# A minibinder against the thiosulfate sulfurtransferase GlpE

Target, GlpE from Thermodesulfobacteriota: MAMQSCPHRIFILNVRHVGEGMNATITPQELQDMLAANTATVCDVRRLADYEADPRTIPGAAWHDPDQVDEWAAQLPKDKPVAIYCVRGGSVSKSVQAALGQKGFDVQYVEGGLAAWDEAHK

Starting binder, 65 residues: SMRDIIRRIKEWVRENGGGVSEEEYSRLARRLVYEYLEGDEEYDEEEKEYVVESVIDRIREFLNQ

Folding the sequences together gives this model.
């Protein structure tokens, strides 16, 4: 038991690996399957300027301001995983995923974002 | 806001009798989007161009109604 000084830390830390890279992303096809099965809450987290320039969302998604995660996260169902997307699946999606993960949500973001979704649905 | 920018371009196009070319309203859209996002360090050039193209698409759709 080389880790005896850490058991409470490990047990207490029951670390929520929010932002851990494993299973952090989903593909557009996986998102499509989730939408068809209604197995996830789908959030469009594009920055306000991008959303206002093109307010169309992926069908079944609702837009939520990535600068106001604390406010809208409190209203999300906690009994379903959350799938998010932004324009390209970059820093905005990673930041929102981390924030939601710290609040206890099971969160994935679309690899390549709305751009990849649009490419897959041409 | 970006909604205000789009509204302003639509009004400008209407004031010119709807005869404005895509080159003309694209130039206006680019100017207004870049002015709006000026100094916003969260937007790189590619991201700004994406916003510009989205705005141009909205105006094109408006004119094809």
């Amino acid at each position: 038991m080389a880790m005896q000084s850490c058991p409470h830390r490990i047990f207490i830390l029951n670390v929520r690996h929010v932002g851990e890279g494993m299973n952090a992303t989903i593909t557009p096809q996986e998102l499509q399957d989730m939408l068809a099965a209604n197995t996830a809450t789908v959030c469009d987290v594009r920055r306000l300027a991008d959303y206002e320039a093109d307010p169309r969302t992926i069908p079944g998604a609702a837009w939520h301001d990535p600068d106001q995660v604390d406010e809208w996260a409190a209203q999300l169902p906690k009994d379903k995983p959350v799938a998010i997307y932004c324009v390209r699946g970059g820093s905005v999606s990673k930041s929102v995923q981390a924030a939601l993960g710290q609040k206890g949500f099971d969160v994935q973001y679309v690899e390549g974002g709305l751009a990849a979704w649009d490419e897959a649905h041409k | 806001s970006m909604r205000d920018i789009i509204r302003r371009i639509k009004e400008w196009v209407r004031e010119n009798g709807g005869g404005v070319s895509e080159e003309e309203y694209s130039r206006l859209a680019r100017r207004l989007v870049y002015e709006y996002l000026e100094g916003d360090e969260e937007y790189d050039e590619e991201e700004k161009e994406y916003v510009v193209e989205s705005v141009i698409d909205r105006i094109r759709e408006f004119l094809n109604q």

The site on GlpE combines a helical stretch, where small A49 and A53 sit among acidic D50 and E52, with loops carrying R47, V87 and R88. The binder meets it with helix 1, helix 3 and the loop leading into helix 3.

All structures and binding outcomes here are computed predictions, and none comes from an experiment. Each variant is made from, and compared with, the best design so far, called the parent sequence.

## Variant 1: M2N, R3H, Y43D

In binder helix 1, M2 lies against target A49, E52 and A53, and R3 forms a salt bridge with E52. The binder's loop residue Y43 rests on target R47 and hydrogen-bonds to target D50.

Predicted affinity is much lower, and no reliable binding mode emerges. Aspartate at 43 would replace a ring with a negative charge near target D50, a plausible cost, though the helix 1 edits may also contribute.

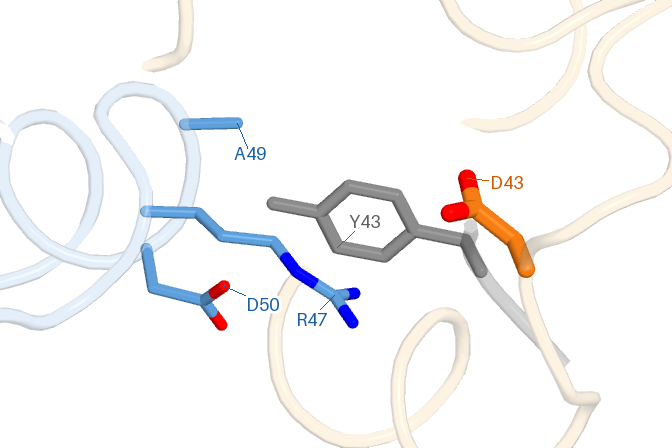
Y43D overlaid on the parent's pose, with the old side chain gray, the new one orange and target R47, A49 and D50 blue. Only one of the repeated predictions is pictured each time, with dashes for its possible hydrogen bonds; some don't hold up in repeat predictions, and the text doesn't count them.

## Variant 2: Y50L, V51L, S54D

These edits all fall in binder helix 3. Y50 contacts target V87, V51 grazes target D50 and A53, and S54 sits against target A53.

The variant has far lower predicted affinity and cannot be placed on the target with confidence. One possibility is that the new aspartate at 54 is repelled by the acidic residues around target A53.

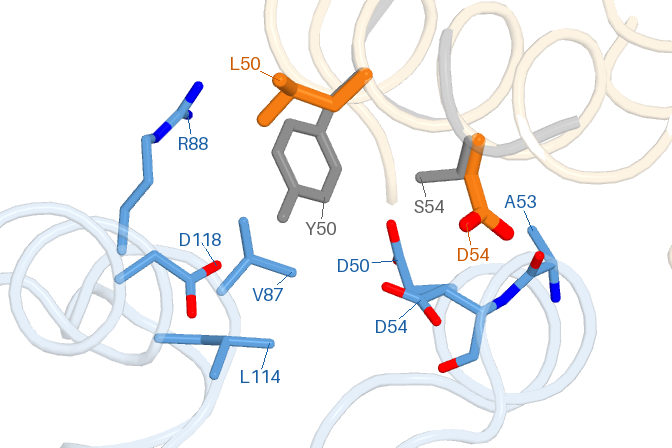
Y50L and S54D superimposed on the parent's pose, with target D50, A53, D54, V87 and R88.

## Variant 3: Y36R, Y43T, E61T

Y36, in binder helix 2, only brushes target A49. Binder Y43 spans target R47 and D50, while E61 in helix 3 pairs with target R56.

Predicted affinity drops sharply, leaving no dependable model of the complex. Threonine is probably too short to make both of the tyrosine's contacts, and at 61 it cannot form a salt bridge.

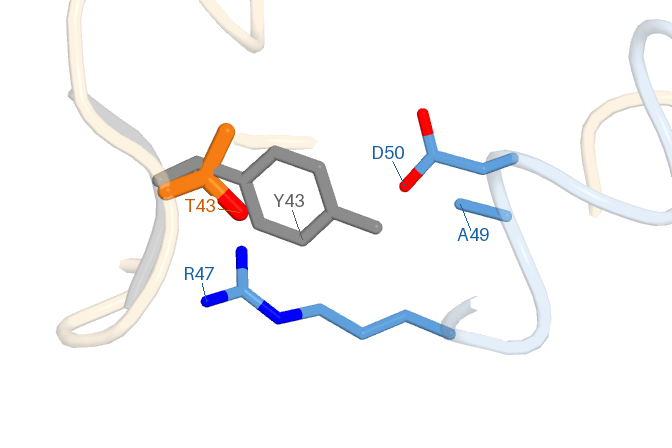
Y43T laid over the parent's pose beside target R47, A49 and D50.

## Variant 4: E42D, Y50D, V51L

The binder's loop residue E42 holds target R47 through a backbone hydrogen bond and a salt bridge. In helix 3, Y50 leans on target V87, and V51 hardly reaches target D50 and A53.

Predicted affinity is higher, and this variant becomes the parent sequence. Binder D50 contacts target V87 and R88 and forms a salt bridge with the arginine, while the longer L51 settles against target A49 and D50. Binder D42 keeps the backbone bond but loses the salt bridge and lies near the like-charged target D67. Binder S54 also eases off target A53.

The helix 3 gains seem to outweigh these costs, although no edit is isolated. V51L also appears in variant 2, so it does not guarantee an improvement.

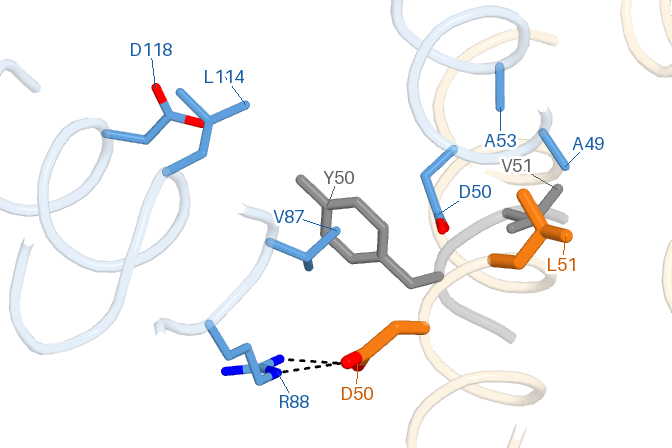
Y50D and V51L with target A49, D50, A53, V87 and R88.

## Variant 5: Y43R, D50E

Binder Y43 lies on target R47 and hydrogen-bonds to target D50. The binder's own D50 engages target V87 and R88.

The result is a much lower predicted affinity. Binder R43 gains a salt bridge to target D50 but presses its positive charge against target R47. Binder E50 still pairs with target R88 yet loses V87, and binder Y36 now contacts target A49. Charge repulsion, the lost valine contact or both may outweigh the additions.

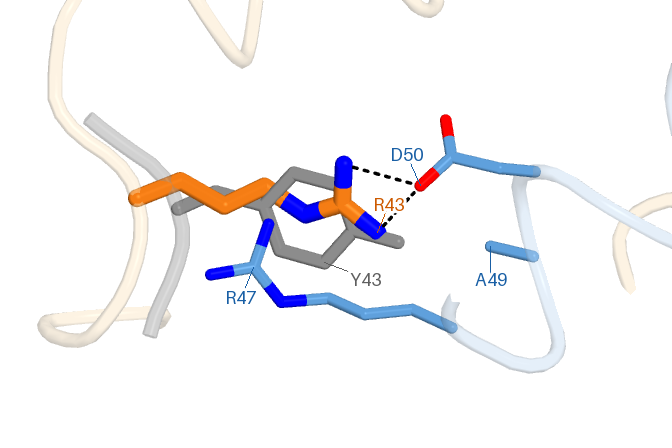
Y43R with target R47, A49 and D50.

## Variant 6: R3N, I6S

In helix 1 of the parent sequence, R3 rests against target E52 and I6 covers target A53.

Predicted affinity falls a long way, and the binder's placement is uncertain. Both replacements are shorter and polar, and serine in particular would be a poor cover for the alanine's methyl group.

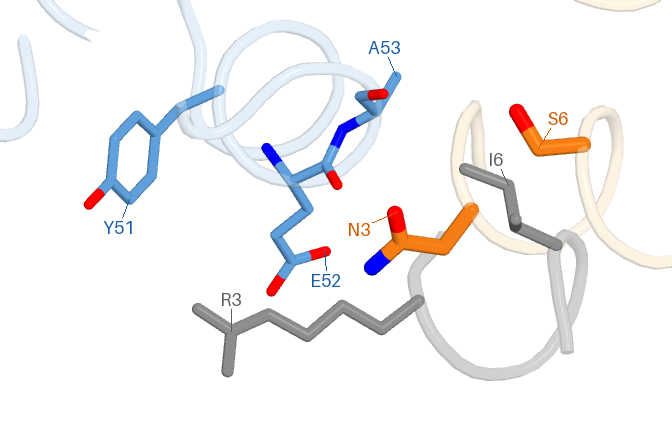
R3N and I6S with target Y51, E52 and A53.

## Variant 7: M2V, Y36I

Binder M2 touches target A49, E52 and A53 and makes a backbone hydrogen bond to E52. Binder Y36 sits at the margin, near target A49.

Here predicted affinity is far lower. V2 touches the same target residues but lacks the hydrogen bond, and I36 makes no lasting contact. Elsewhere, binder Y43 loses its bond to target D50, and binder D50 no longer nestles against target R88. These more distant losses suggest that the beta-branched replacements shift how the binder sits.

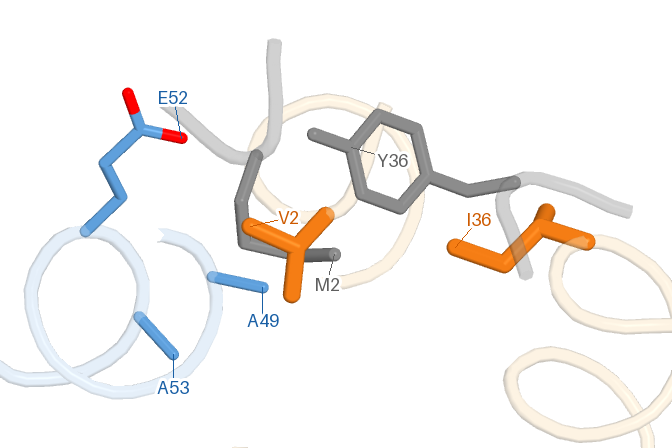
M2V and Y36I with target A49, E52 and A53.

## Variant 8: R3G, D50Q, L51M

Binder R3 contacts target E52, binder D50 pairs with target R88, and binder L51 lies over target A49 and D50.

Much lower predicted affinity follows, with no trustworthy pose. Glutamine removes the charge that complements target R88, and glycine may loosen helix 1, but their effects cannot be separated from that of L51M.

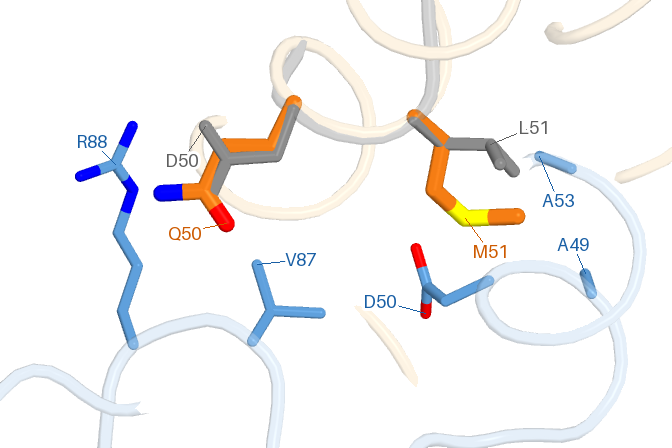
D50Q and L51M mapped onto the parent's pose, with target A49, D50, V87 and R88.

## Variant 9: M2Y, R3M, Y36F

Binder M2 and R3 both meet target E52, with M2 also covering A49 and A53. Binder Y36 skims target A49.

Predicted affinity is far below that of the parent sequence, and the model finds no convincing arrangement. A rigid ring at position 2 may fit the alanines less well than flexible methionine, while R3M removes a positive charge beside a target acid.

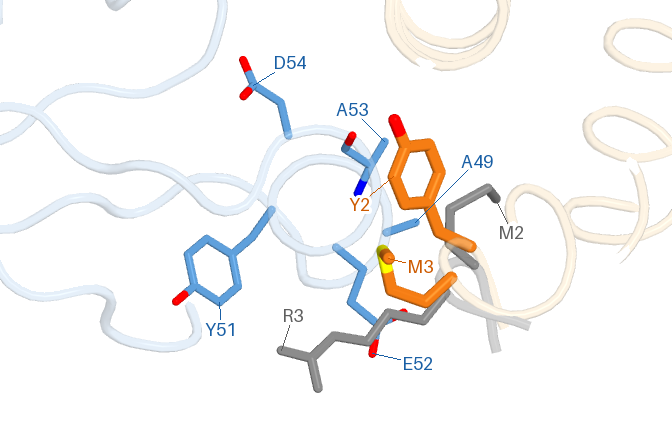
M2Y and R3M overlaid on the parent's pose, with target A49, E52 and A53.

## Variant 10: R3L, L32E, L51Y

Binder R3 leans on target E52, and binder L51 on target A49 and D50. L32, in helix 2, has no consistent contact with the target.

These edits lower predicted affinity greatly, and the bound geometry is unresolved. Tyrosine may be too bulky at 51, and a charge at 32 could disturb the binder's own fold.

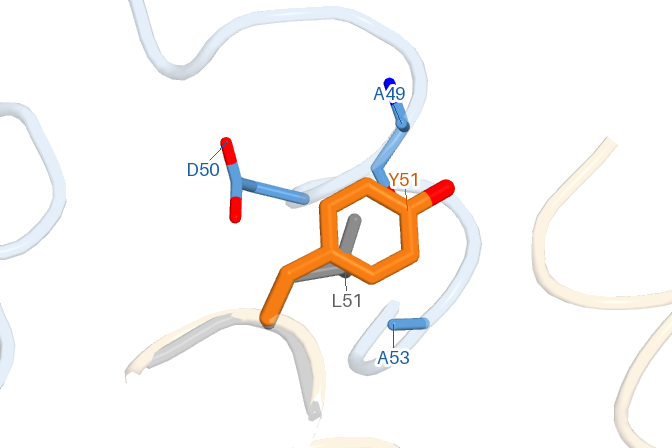
L51Y placed in the parent's pose beside target A49, D50 and A53.

## Variant 11: S54T, V55R, R58K

All three helix 3 residues face target A53. S54 and V55 touch it lightly, and R58 hydrogen-bonds to its backbone.

Predicted affinity comes out much lower, without a pose reliable enough to inspect. Lysine keeps the charge at 58 but not arginine's hydrogen-bonding geometry, and a large side chain at 55 may crowd the interface.

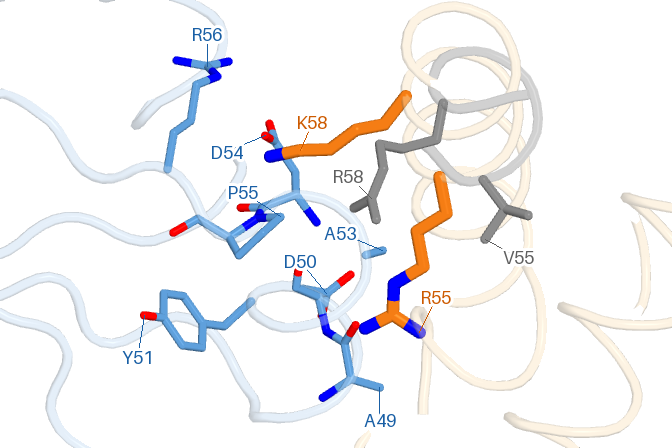
R58K and V55R superimposed on the parent's pose, with target A53, D54, P55 and R56.

## Variant 12: E46H, V55I, R58H

In binder helix 3, E46 makes only glancing contact with target R88, as V55 does with target A53. Binder R58 bonds to that alanine's backbone.

The variant shows far lower predicted affinity and no well-defined complex. Histidine at 58 probably cannot reach the target backbone, although the other edits may share responsibility.

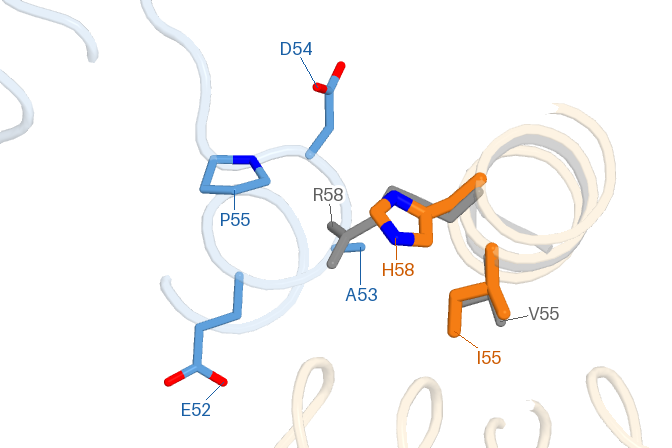
R58H and V55I laid over the parent's pose, with target E52, A53, D54 and P55.

## Variant 13: R3P, E47H, R58S

E47, in binder helix 3, forms a salt bridge with target R47 and a hydrogen bond with target S91. Binder R3 and R58 contact target E52 and A53, respectively.

Predicted affinity is lower by a wide margin, and the docking is uncertain. Three contacting side chains change together, and proline may also distort the start of helix 1, so no single cause stands out.

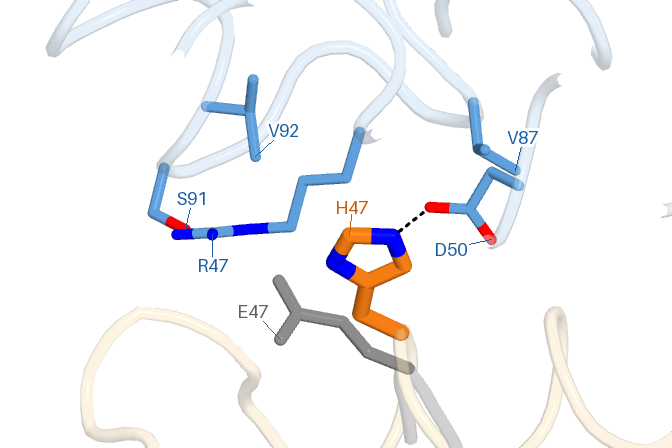
E47H with target R47, V87, S91 and V92.

## Variant 14: E47R, D50Y, L51A

Binder E47 links target R47 and S91, binder D50 meets target V87 and R88, and binder L51 covers target A49 and D50.

Together the edits give much lower predicted affinity. The new arginine faces the like charge of target R47, the tyrosine retains only target V87, and the alanine scarcely reaches the target helix. Binder D42 trades its backbone bond to target R47 for packing and a salt bridge, and binder Y43 gains packing against target D50. The loop's gains apparently cannot offset the losses in helix 3.

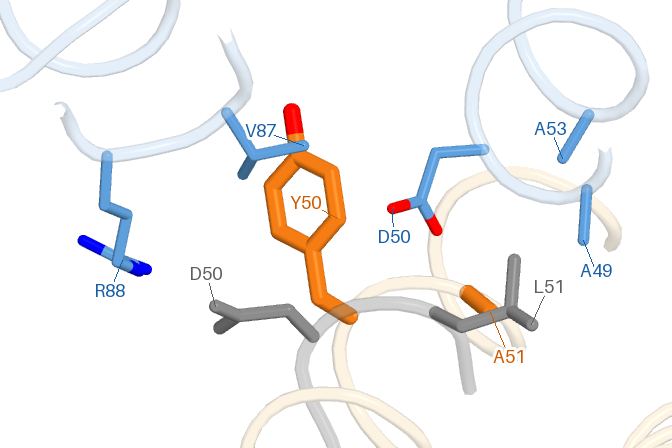
D50Y and L51A with target A49, D50, A53, V87 and R88.

## Variant 15: E47D, D57N

Binder E47 pairs with target R47 and hydrogen-bonds to target S91. D57, farther along helix 3, has no stable partner on the target.

Predicted affinity is higher, so both edits pass into the parent sequence. D47 keeps the salt bridge but loses the bond to target S91, and N57 stays out of contact. The contacts do not explain the gain; removing a negative charge at 57 might help near the target's acidic patch.

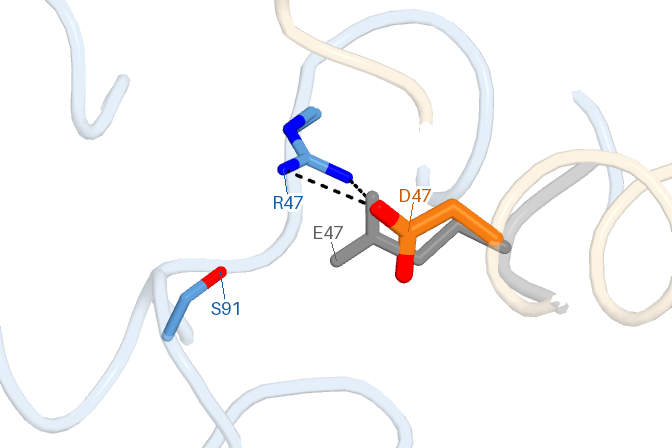
E47D with target R47 and S91.

## Variant 16: I5V, D47Q, S54A

I5, in binder helix 1, makes no persistent target contact. Binder D47 forms a salt bridge with target R47, and binder S54 brushes target A53.

This variant has higher predicted affinity, and its edits are kept. Q47 gives up the salt bridge and hydrogen-bonds to both target R47 and S91. V5 remains off the interface, and A54 still only grazes target A53. Glutamine's reach may suit the two partners, while alanine may stabilize helix 3, but neither effect is tested alone.

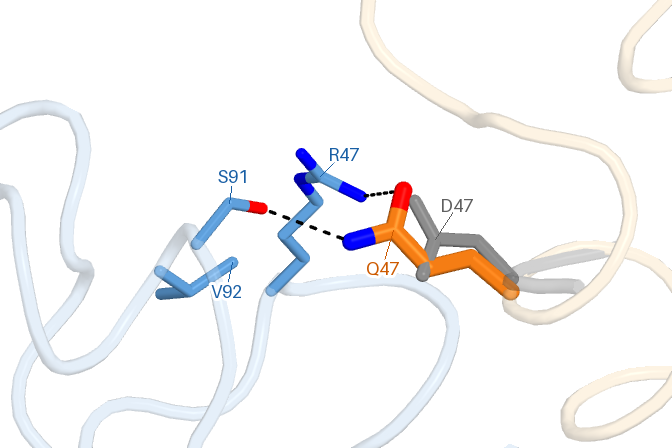
D47Q with target R47, S91 and V92.

## The combined edits: I5V, E42D, E47Q, Y50D, V51L, S54A, D57N

The best design is variant 16, which builds on variants 4 and 15. Its predicted affinity is far higher than that of the starting binder, and its interface is modelled with confidence.

Final binder: SMRDVIRRIKEWVRENGGGVSEEEYSRLARRLVYEYLEGDEDYDEEQKEDLVEAVINRIREFLNQ

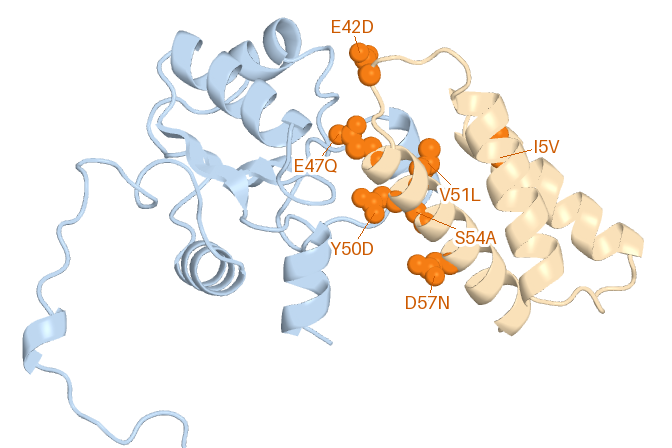
The whole final complex, with the target pale blue, the binder pale orange and the side chains that differ from the start as orange spheres.

## What GlpE wants from a binder

The predictions favor nonpolar cover for target A49 and A53, supplied by binder M2, I6 and L51. Arginines flank this patch, with binder R3 against target E52 and binder R58 bonding to the backbone of target E52 and A53.

Around the target's arginines, they favor polar and acidic partners. Target R47 takes a backbone hydrogen bond from binder D42, packing from Y43 and a hydrogen bond from Q47. Those last two also reach target D50 and S91, respectively. A short acid at binder position 50 pairs with target R88 while staying against V87.

The predictions disfavor variants that put positive charge at binder 43 or 47, shrink I6 or L51, or replace M2, R3, Y43 or R58. Because every variant combines edits, these preferences for individual positions remain inferences.